Client: Here is my target, a DUF3168 domain-containing protein from Vibrio: MSEQLKAWIESLLDIKYQYSMGAWVDNETVQYMCAIYNMGGAPVDVDTRRPRFRILLVGPVNGRQFGATLLSDIELLIQESIDGTVPCGAAAIRAMTEPSGVGYTEENRPFVSVDFQLTY

And here is the starting nanobody: EVKLVESGGGLVQPGGSLRLSCAASGSTSKLLFMGWYRQTPGKQRDLVADISIYGGPIYGDSVKGRFTISRDNTKNTVYLQMNSLKPEDTAVYYCYGLTRSNNQYWGQGTQVTVSS

Backbone model:
């Protein structure tokens, strides 16, 4: 599930993000990082057919100016979810949120996120 | 290891406001995200709002412009200001927290009821 989502994202974006599945490991030598979190369906009423994932894009150290680049990549994923392909094995993919506002880490890395729901 | 305690739910008339709070205790320095989901009977829970320790709030489409999330990292507390409440906002609101290593923590939920 999350591996197929990673492959889908990677096939759509030109920037070579370093991908982390289910964890964000800060690596000072990496300019662009993408973390994929399984948000689960773990409240009191779980629907495992429609898992939700959070995609985090993180830009370069001291790279506040690259926040717009991260937002552009998120918008590309959202557009593809509307009128394009789906991750292998899924019947559908849907953005559950708009892109986040741009946040900044203590190292001035830009940071944006968005949630997707897959249907199987 | 992390405990989340919600407060602020209740009954309110349409057009009214409520403020939810969620305080985290325990190993709270590990919470990358904090926020709220809500659930109505018979439906999947939906994201209401979320904010990272670095900022960058996100909102569900149905609450954008009416709800505001904020976070006080020194108190490990997240707040949800809910304005212009509508009957469709009636739900159980669950606080959650997410670590960098994808550990998820959930509160017990607090009922919000919007009715005239």
């Amino acid at each position: 599930m999350s591996e197929q989502l990673k492959a889908w994202i990677e096939s759509l974006l030109d920037i070579k993000y370093q991908y982390s599945m289910g964890a964000w490991v800060d690596n000072e030598t990496v300019q662009y990082m993408c973390a994929i979190y399984n948000m689960g369906g773990a409240p009191v009423d779980v629907d495992t057919r429609r898992p939700r994932f959070r995609i985090l894009l993180v830009g370069p150290v001291n790279g506040r100016q690259f926040g717009a680049t991260l937002l552009s990549d998120i918008e590309l994923l959202i557009q593809e979810s509307i009128d394009g392909t789906v991750p292998c094995g899924a019947a559908a993919i849907r953005a559950m949120t708009e892109p986040s506002g741009v946040g900044y880490t203590e190292e001035n890395r830009p940071f944006v996120s968005v949630d997707f729901q897959l249907t199987y | 290891e992390v405990k989340l305690v919600e407060s602020g739910g209740g009954l309110v008339q349409p057009g009214g406001s409520l403020r939810l709070s969620c305080a985290a205790s325990g190993s709270t320095s590990k919470l990358l995200f904090m926020g709220w989901y809500r659930q109505t009977p018979g439906k999947q829970r939906d994201l209401v709002a979320d904010i990272s320790i670095y900022g960058g709030p996100i909102y569900g489409d149905s609450v954008k412009g009416r709800f505001t999330i904020s976070r006080d990292n020194t108190k490990n507390t997240v707040y949800l200001q809910m304005n212009s409440l509508k009957p469709e906002d009636t739900a159980v609101y669950y606080c959650y927290g997410l670590t960098r290593s994808n550990n998820q923590y959930w509160g017990q939920g607090t009922q919000v009821t919007v009715s005239s």

Where does it sit?

Consultant: Across the target's strands bearing Y37, R52, R54, L56 and F111, and the loops around W24, P43 and E98. All three CDRs and part of the framework take part. Numbering is sequential along each chain, with no antibody scheme. Every structure and binding outcome here is computed, not measured.

Client: What is the net effect of F33->Q on binding?

Consultant: A large predicted loss. In the binder's CDR1, F33 rests against the target's R54, L56 and F111, whereas the glutamine variant cannot be placed reliably. A polar amide is probably a poor substitute for a ring on these aliphatic and aromatic surfaces.

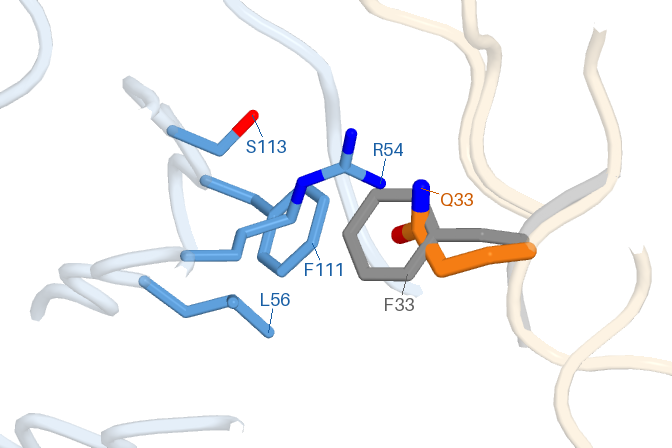
F33->Q laid onto the earlier pose near target R54, L56 and F111, with the old side chain gray, the new one orange and target residues blue. Each close-up shows one of several predicted models, with close polar atoms joined by dashes; some don't hold up in repeat predictions, and the text doesn't count them.

Client: True or false: G55->M would outperform the baseline.

Consultant: False, it is predicted to underperform badly. G55 in CDR2 just grazes the target's G103, and with methionine no dependable pose emerges. The loop may need glycine's flexibility, or simply lack room.

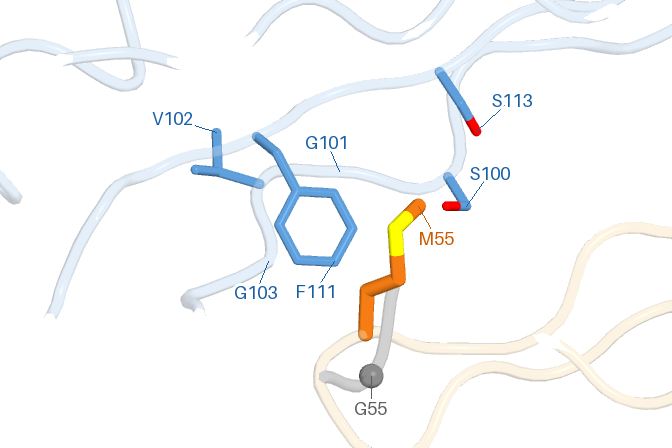
G55->M beside target residues S100 to G103 and F111.

Client: Is S52->R stronger or weaker?

Consultant: Much weaker, by prediction. The small S52 of CDR2 sits against the target's F111. With arginine the binding mode becomes uncertain, plausibly because a long, charged side chain cannot fit there.

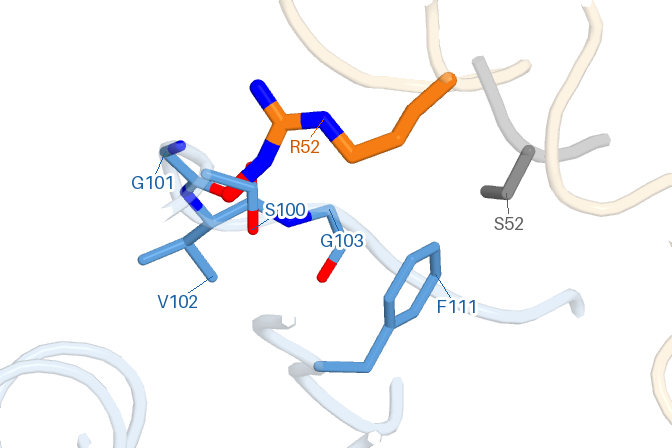
S52->R with target residues S100 to G103 and F111.

Client: Is L32->V an upgrade?

Consultant: No, it's a steep predicted downgrade. L32 in CDR1 lies against the target's W24 and Y37, and the valine variant has no trustworthy pose. Valine is also hydrophobic, so its shorter reach or its branching near the backbone may be the problem.

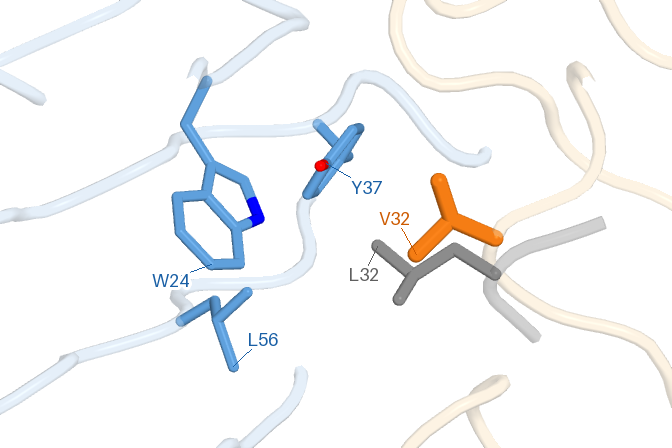
L32->V near target W24, Y37 and L56.

Client: What does S52->F do to binding overall?

Consultant: It brings a large computed loss. A ring might in principle stack on the target's F111, which the serine touches, but no clear complex results. Since arginine fares as poorly, size seems the likely obstacle.

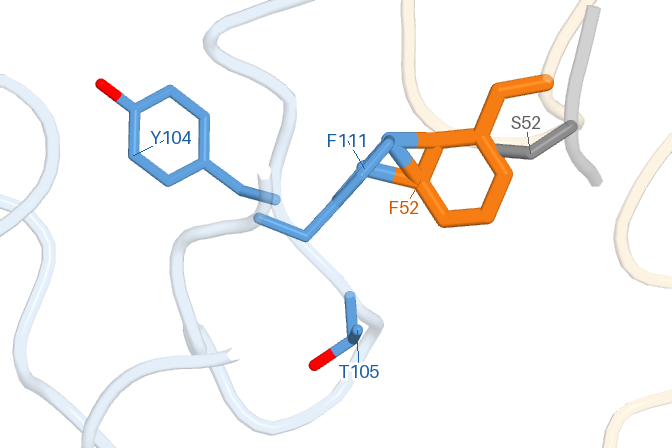
S52->F alongside target Y104, T105 and F111.

Client: True or false: T99->W would beat the baseline.

Consultant: False, it is expected to underperform. T99 in CDR3 only brushes the target's Y37, and tryptophan leaves the pose in doubt. So faint a contact explains little, though the bulk could disturb the loop.

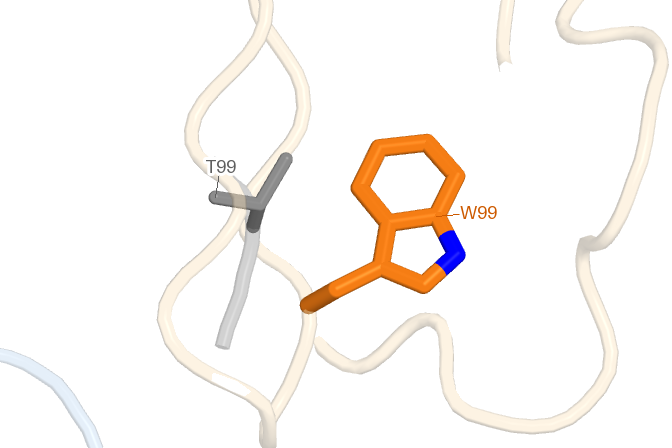
T99->W, with no target residue near enough to draw.

Client: Stronger or weaker for Y54->M?

Consultant: Far weaker in the prediction. The binder's Y54, in CDR2, nestles against the target's W24, Y104 and T105, and forms a backbone-to-backbone hydrogen bond with Y104. The methionine variant finds no convincing placement. It could still make that bond, which suggests the flat, hydroxyl-bearing ring is what holds the loop in position.

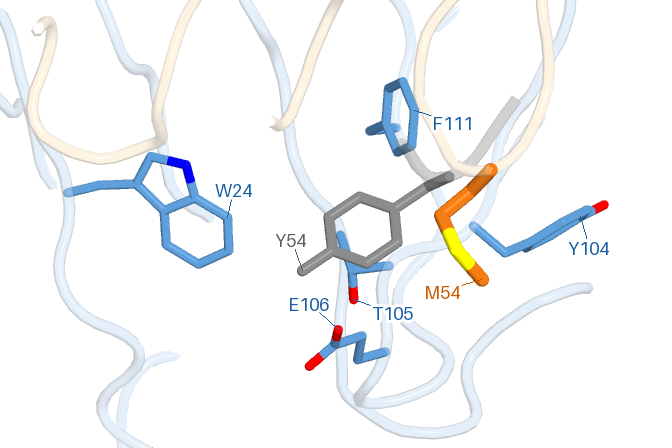
Y54->M among target W24, Y104, T105, E106 and F111.

Client: Does G56->N count as an upgrade?

Consultant: No, it's predicted to be a sideways move. G56 in CDR2 skims the target's S100 to G103. Asparagine hydrogen-bonds to the backbone of G101 and touches V102, G103 and F111, but the binder's Y54 loses its backbone bond to Y104. Gain and loss may cancel, so the baseline stays.

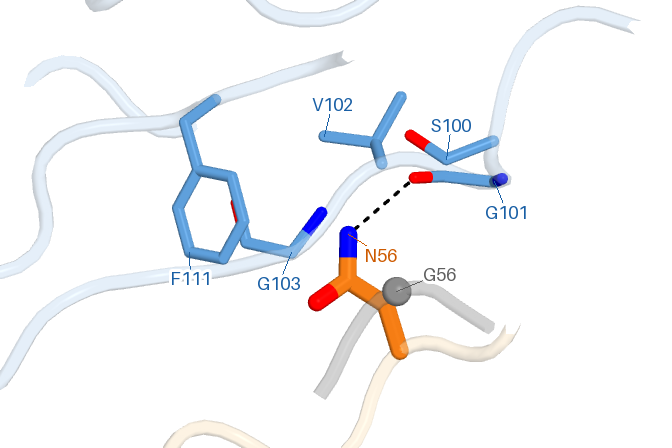
G56->N next to target residues S100 to G103 and F111.

Client: And the net effect of T99->G?

Consultant: Essentially none is predicted. Glycine brushes the target's Y37 just as threonine does. Elsewhere, the binder's R45 gains a salt bridge to target D45, while its Y94 and Y96 lose contact with V44 and M39, respectively. The threonine side chain looks dispensable, even though tryptophan is unwelcome. The starting design remains the baseline.

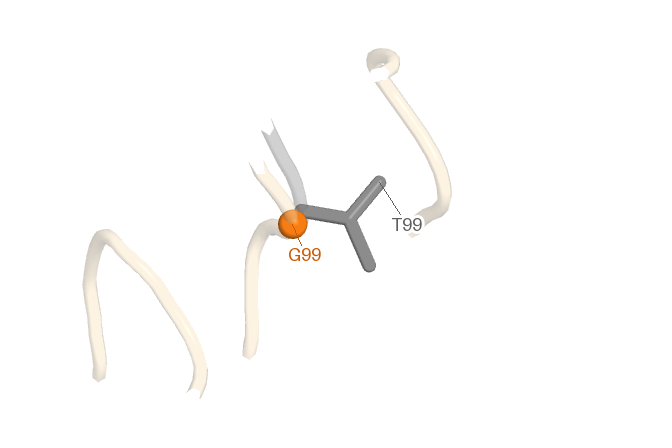
T99->G, with no target residue within drawing range.

Client: True or false: Y59->N would outperform the baseline.

Consultant: True, it is predicted to outperform it, and it becomes the new baseline. Either residue at this CDR2 position makes only glancing contact with the target's T97 and E98, and the binder's Y94 loses its contact with V44. The contacts don't explain the gain.

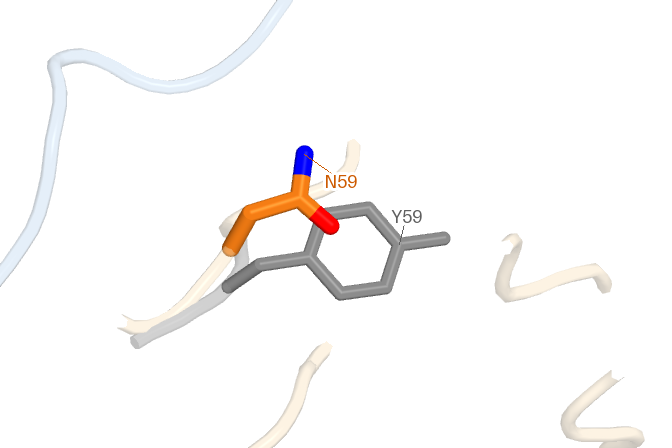
Y59->N, with no target residue close enough to show.

Client: Which word fits I58->N, stronger or weaker?

Consultant: Stronger, as modelled, so it joins Y59->N in the baseline. I58 in CDR2 leans on the target's T97 and S100. Asparagine keeps the S100 contact, gives up T97 and hydrogen-bonds to S113. An amide may suit these hydroxyl-bearing neighbours, or shedding isoleucine's branched shape may help.

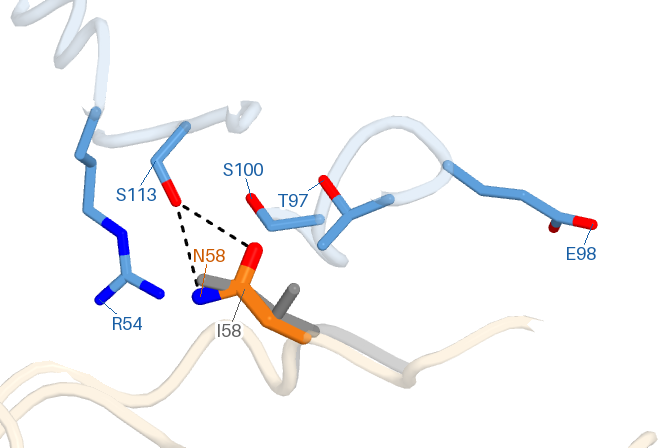
I58->N near target T97, E98, S100 and S113.

Client: Is R100->G an upgrade on that?

Consultant: No, it's a major predicted downgrade. R100 in CDR3 lies along the target's W24, hydrogen-bonds to its backbone, forms a salt bridge with D26 and bonds through its own backbone to Y37. Glycine retains only a faint touch on W24 and Y37. The binder's L32 and Y54 also lose W24, and F33 loses F111, although L47 gains target R52. Arginine appears to anchor this whole side of the interface.

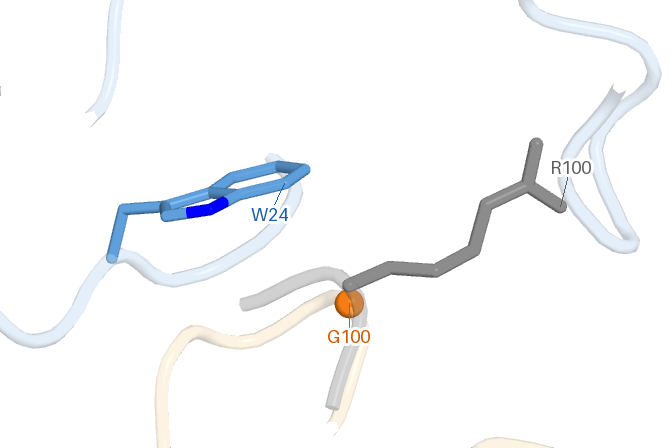
R100->G beside target W24, with the old binder laid onto the new pose.

Client: What is the net effect of S52->F on the current baseline?

Consultant: Again a large predicted loss. Serine still sits against the target's F111, and phenylalanine still yields no reliable pose. The mutations at 58 and 59 apparently open no extra room.

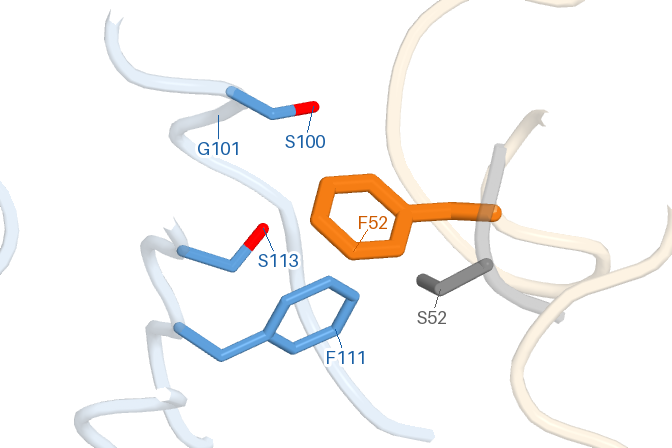
S52->F with target S100, G101, F111 and S113.

Client: True or false: G55->L would do better than the baseline.

Consultant: False, it is expected to do far worse. Glycine's light touch on the target's G103 gives way to an unresolved binding mode. Leucine and methionine behave alike, consistent with a tight spot or a backbone shape that needs glycine.

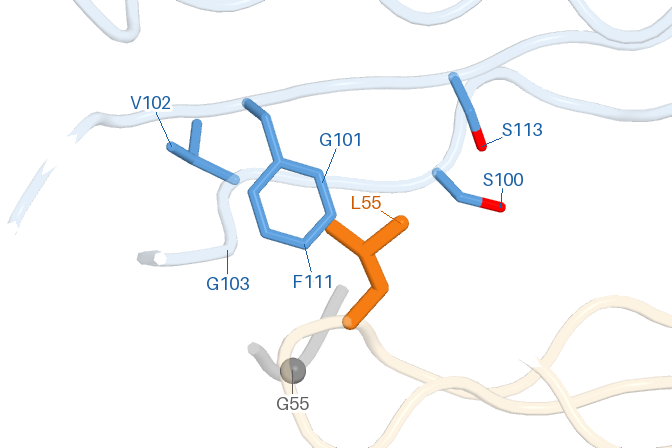
G55->L near target residues S100 to G103, F111 and S113.

Client: Does F33->W come out stronger or weaker?

Consultant: Stronger, by prediction, and it is carried forward. In the baseline, F33 touches the target's R54 and F111; tryptophan keeps both and reaches Y37 and L56. The binder's Y54 also gains a hydrogen bond to E106, while L32 loses W24. Given glutamine's result, this patch seems to reward a broad aromatic face.

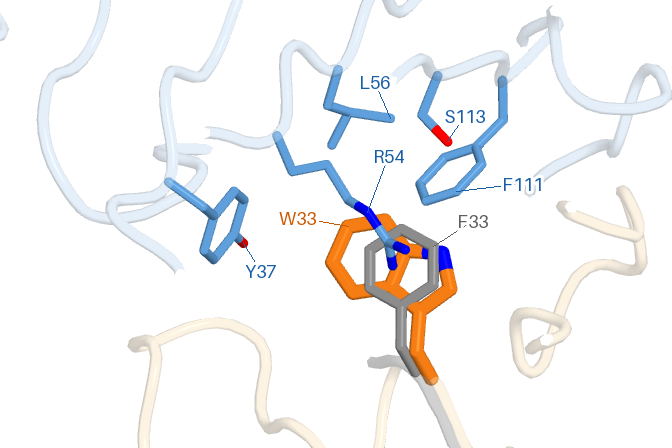
F33->W among target Y37, R54, L56, F111 and S113.

Client: Would N58->L be an upgrade?

Consultant: No, the prediction is a sideways move, so asparagine stays. Both residues touch the target's T97 and S100, and in this baseline N58 no longer shows its bond to S113. With leucine, the binder's Q44 and Y54 lose their hydrogen bonds to R52 and E106, respectively. The tie suggests that polarity is optional at 58, and that isoleucine's shape may be its drawback.

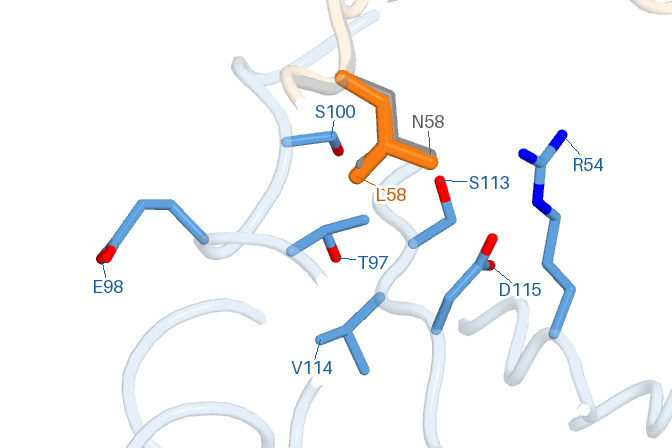
N58->L near target T97, E98, S100 and S113.

Client: What is the net effect of Y96->G?

Consultant: No appreciable change is predicted, and the baseline stands. Y96, at the base of CDR3, hydrogen-bonds to the target's R54 in the starting design but now only skims M39 and R54. Glycine makes no lasting contact. The binder's L32 regains W24 and its W106 loses P43. The ring seems to contribute little in this background.

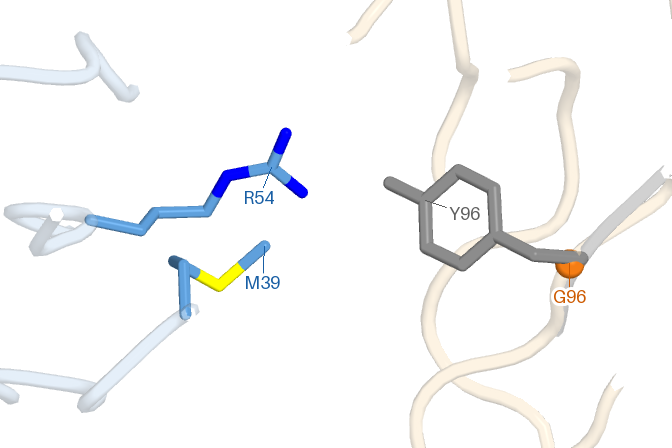
Y96->G beside target M39 and R54.

Client: True or false: N102->L would outperform the baseline.

Consultant: False, it is predicted to underperform by a wide margin. N102 in CDR3 rests on the target's Y37 and hydrogen-bonds to the backbone of N38. With leucine the nanobody adopts a different pose, where this residue meets W24, L56 and T105 and bonds through its backbone to Y37. Leucine has no side-chain amide, so the N38 bond may be what keeps the loop aligned.

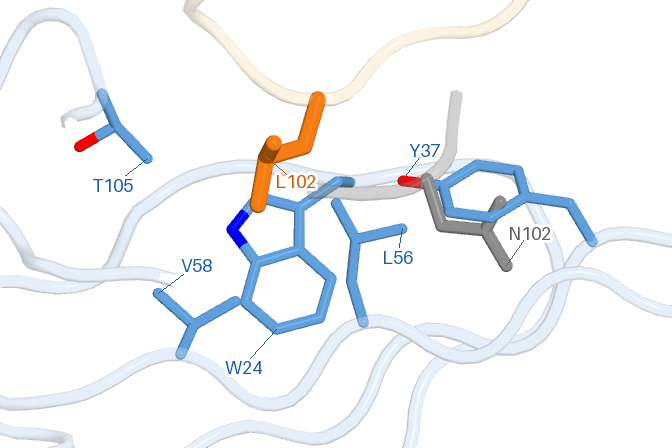
N102->L with target W24, Y37, L56 and T105, the old binder laid onto the new pose.

Client: So which design comes out best?

Consultant: F33->W/I58->N/Y59->N. It is predicted to bind far better than the start, with a confidently modelled interface that includes a backbone hydrogen bond between N59 and the target's E98. Its sequence is: EVKLVESGGGLVQPGGSLRLSCAASGSTSKLLWMGWYRQTPGKQRDLVADISIYGGPNNGDSVKGRFTISRDNTKNTVYLQMNSLKPEDTAVYYCYGLTRSNNQYWGQGTQVTVSS

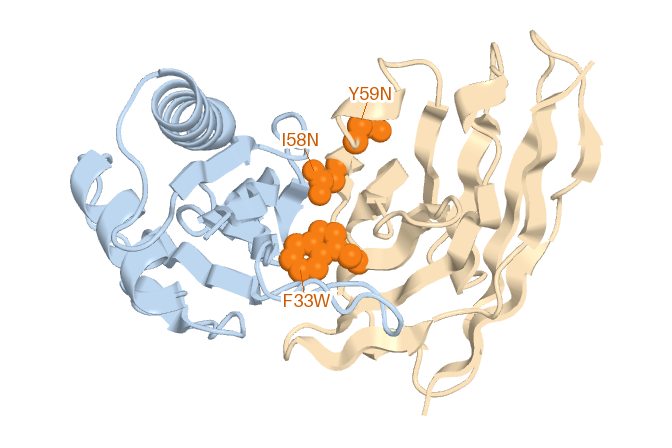
The whole final complex, with the target pale blue, the binder pale orange and the side chains that differ from the start as orange spheres.

Client: What does this target want from a binder?

Consultant: The predictions favor a large aromatic at binder position 33, tryptophan above phenylalanine, covering the target's Y37, R54, L56 and F111. They favor tyrosine at 54 against W24, Y104 and T105, and leucine over valine at 32. In CDR3, they favor arginine at 100 for W24 and D26, and asparagine at 102 for the backbone of N38. The binder's D46 and D50 form salt bridges with target R52 and R54, though no variant tests them.

Asparagine is preferred to tyrosine at 59, and asparagine or leucine serves at 58. There is some latitude for asparagine at 56 and glycine at 96 or 99. The predictions argue against bulk at 52, 55 and 99, and against giving up the rings at 33 and 54 or the polar anchors at 100 and 102.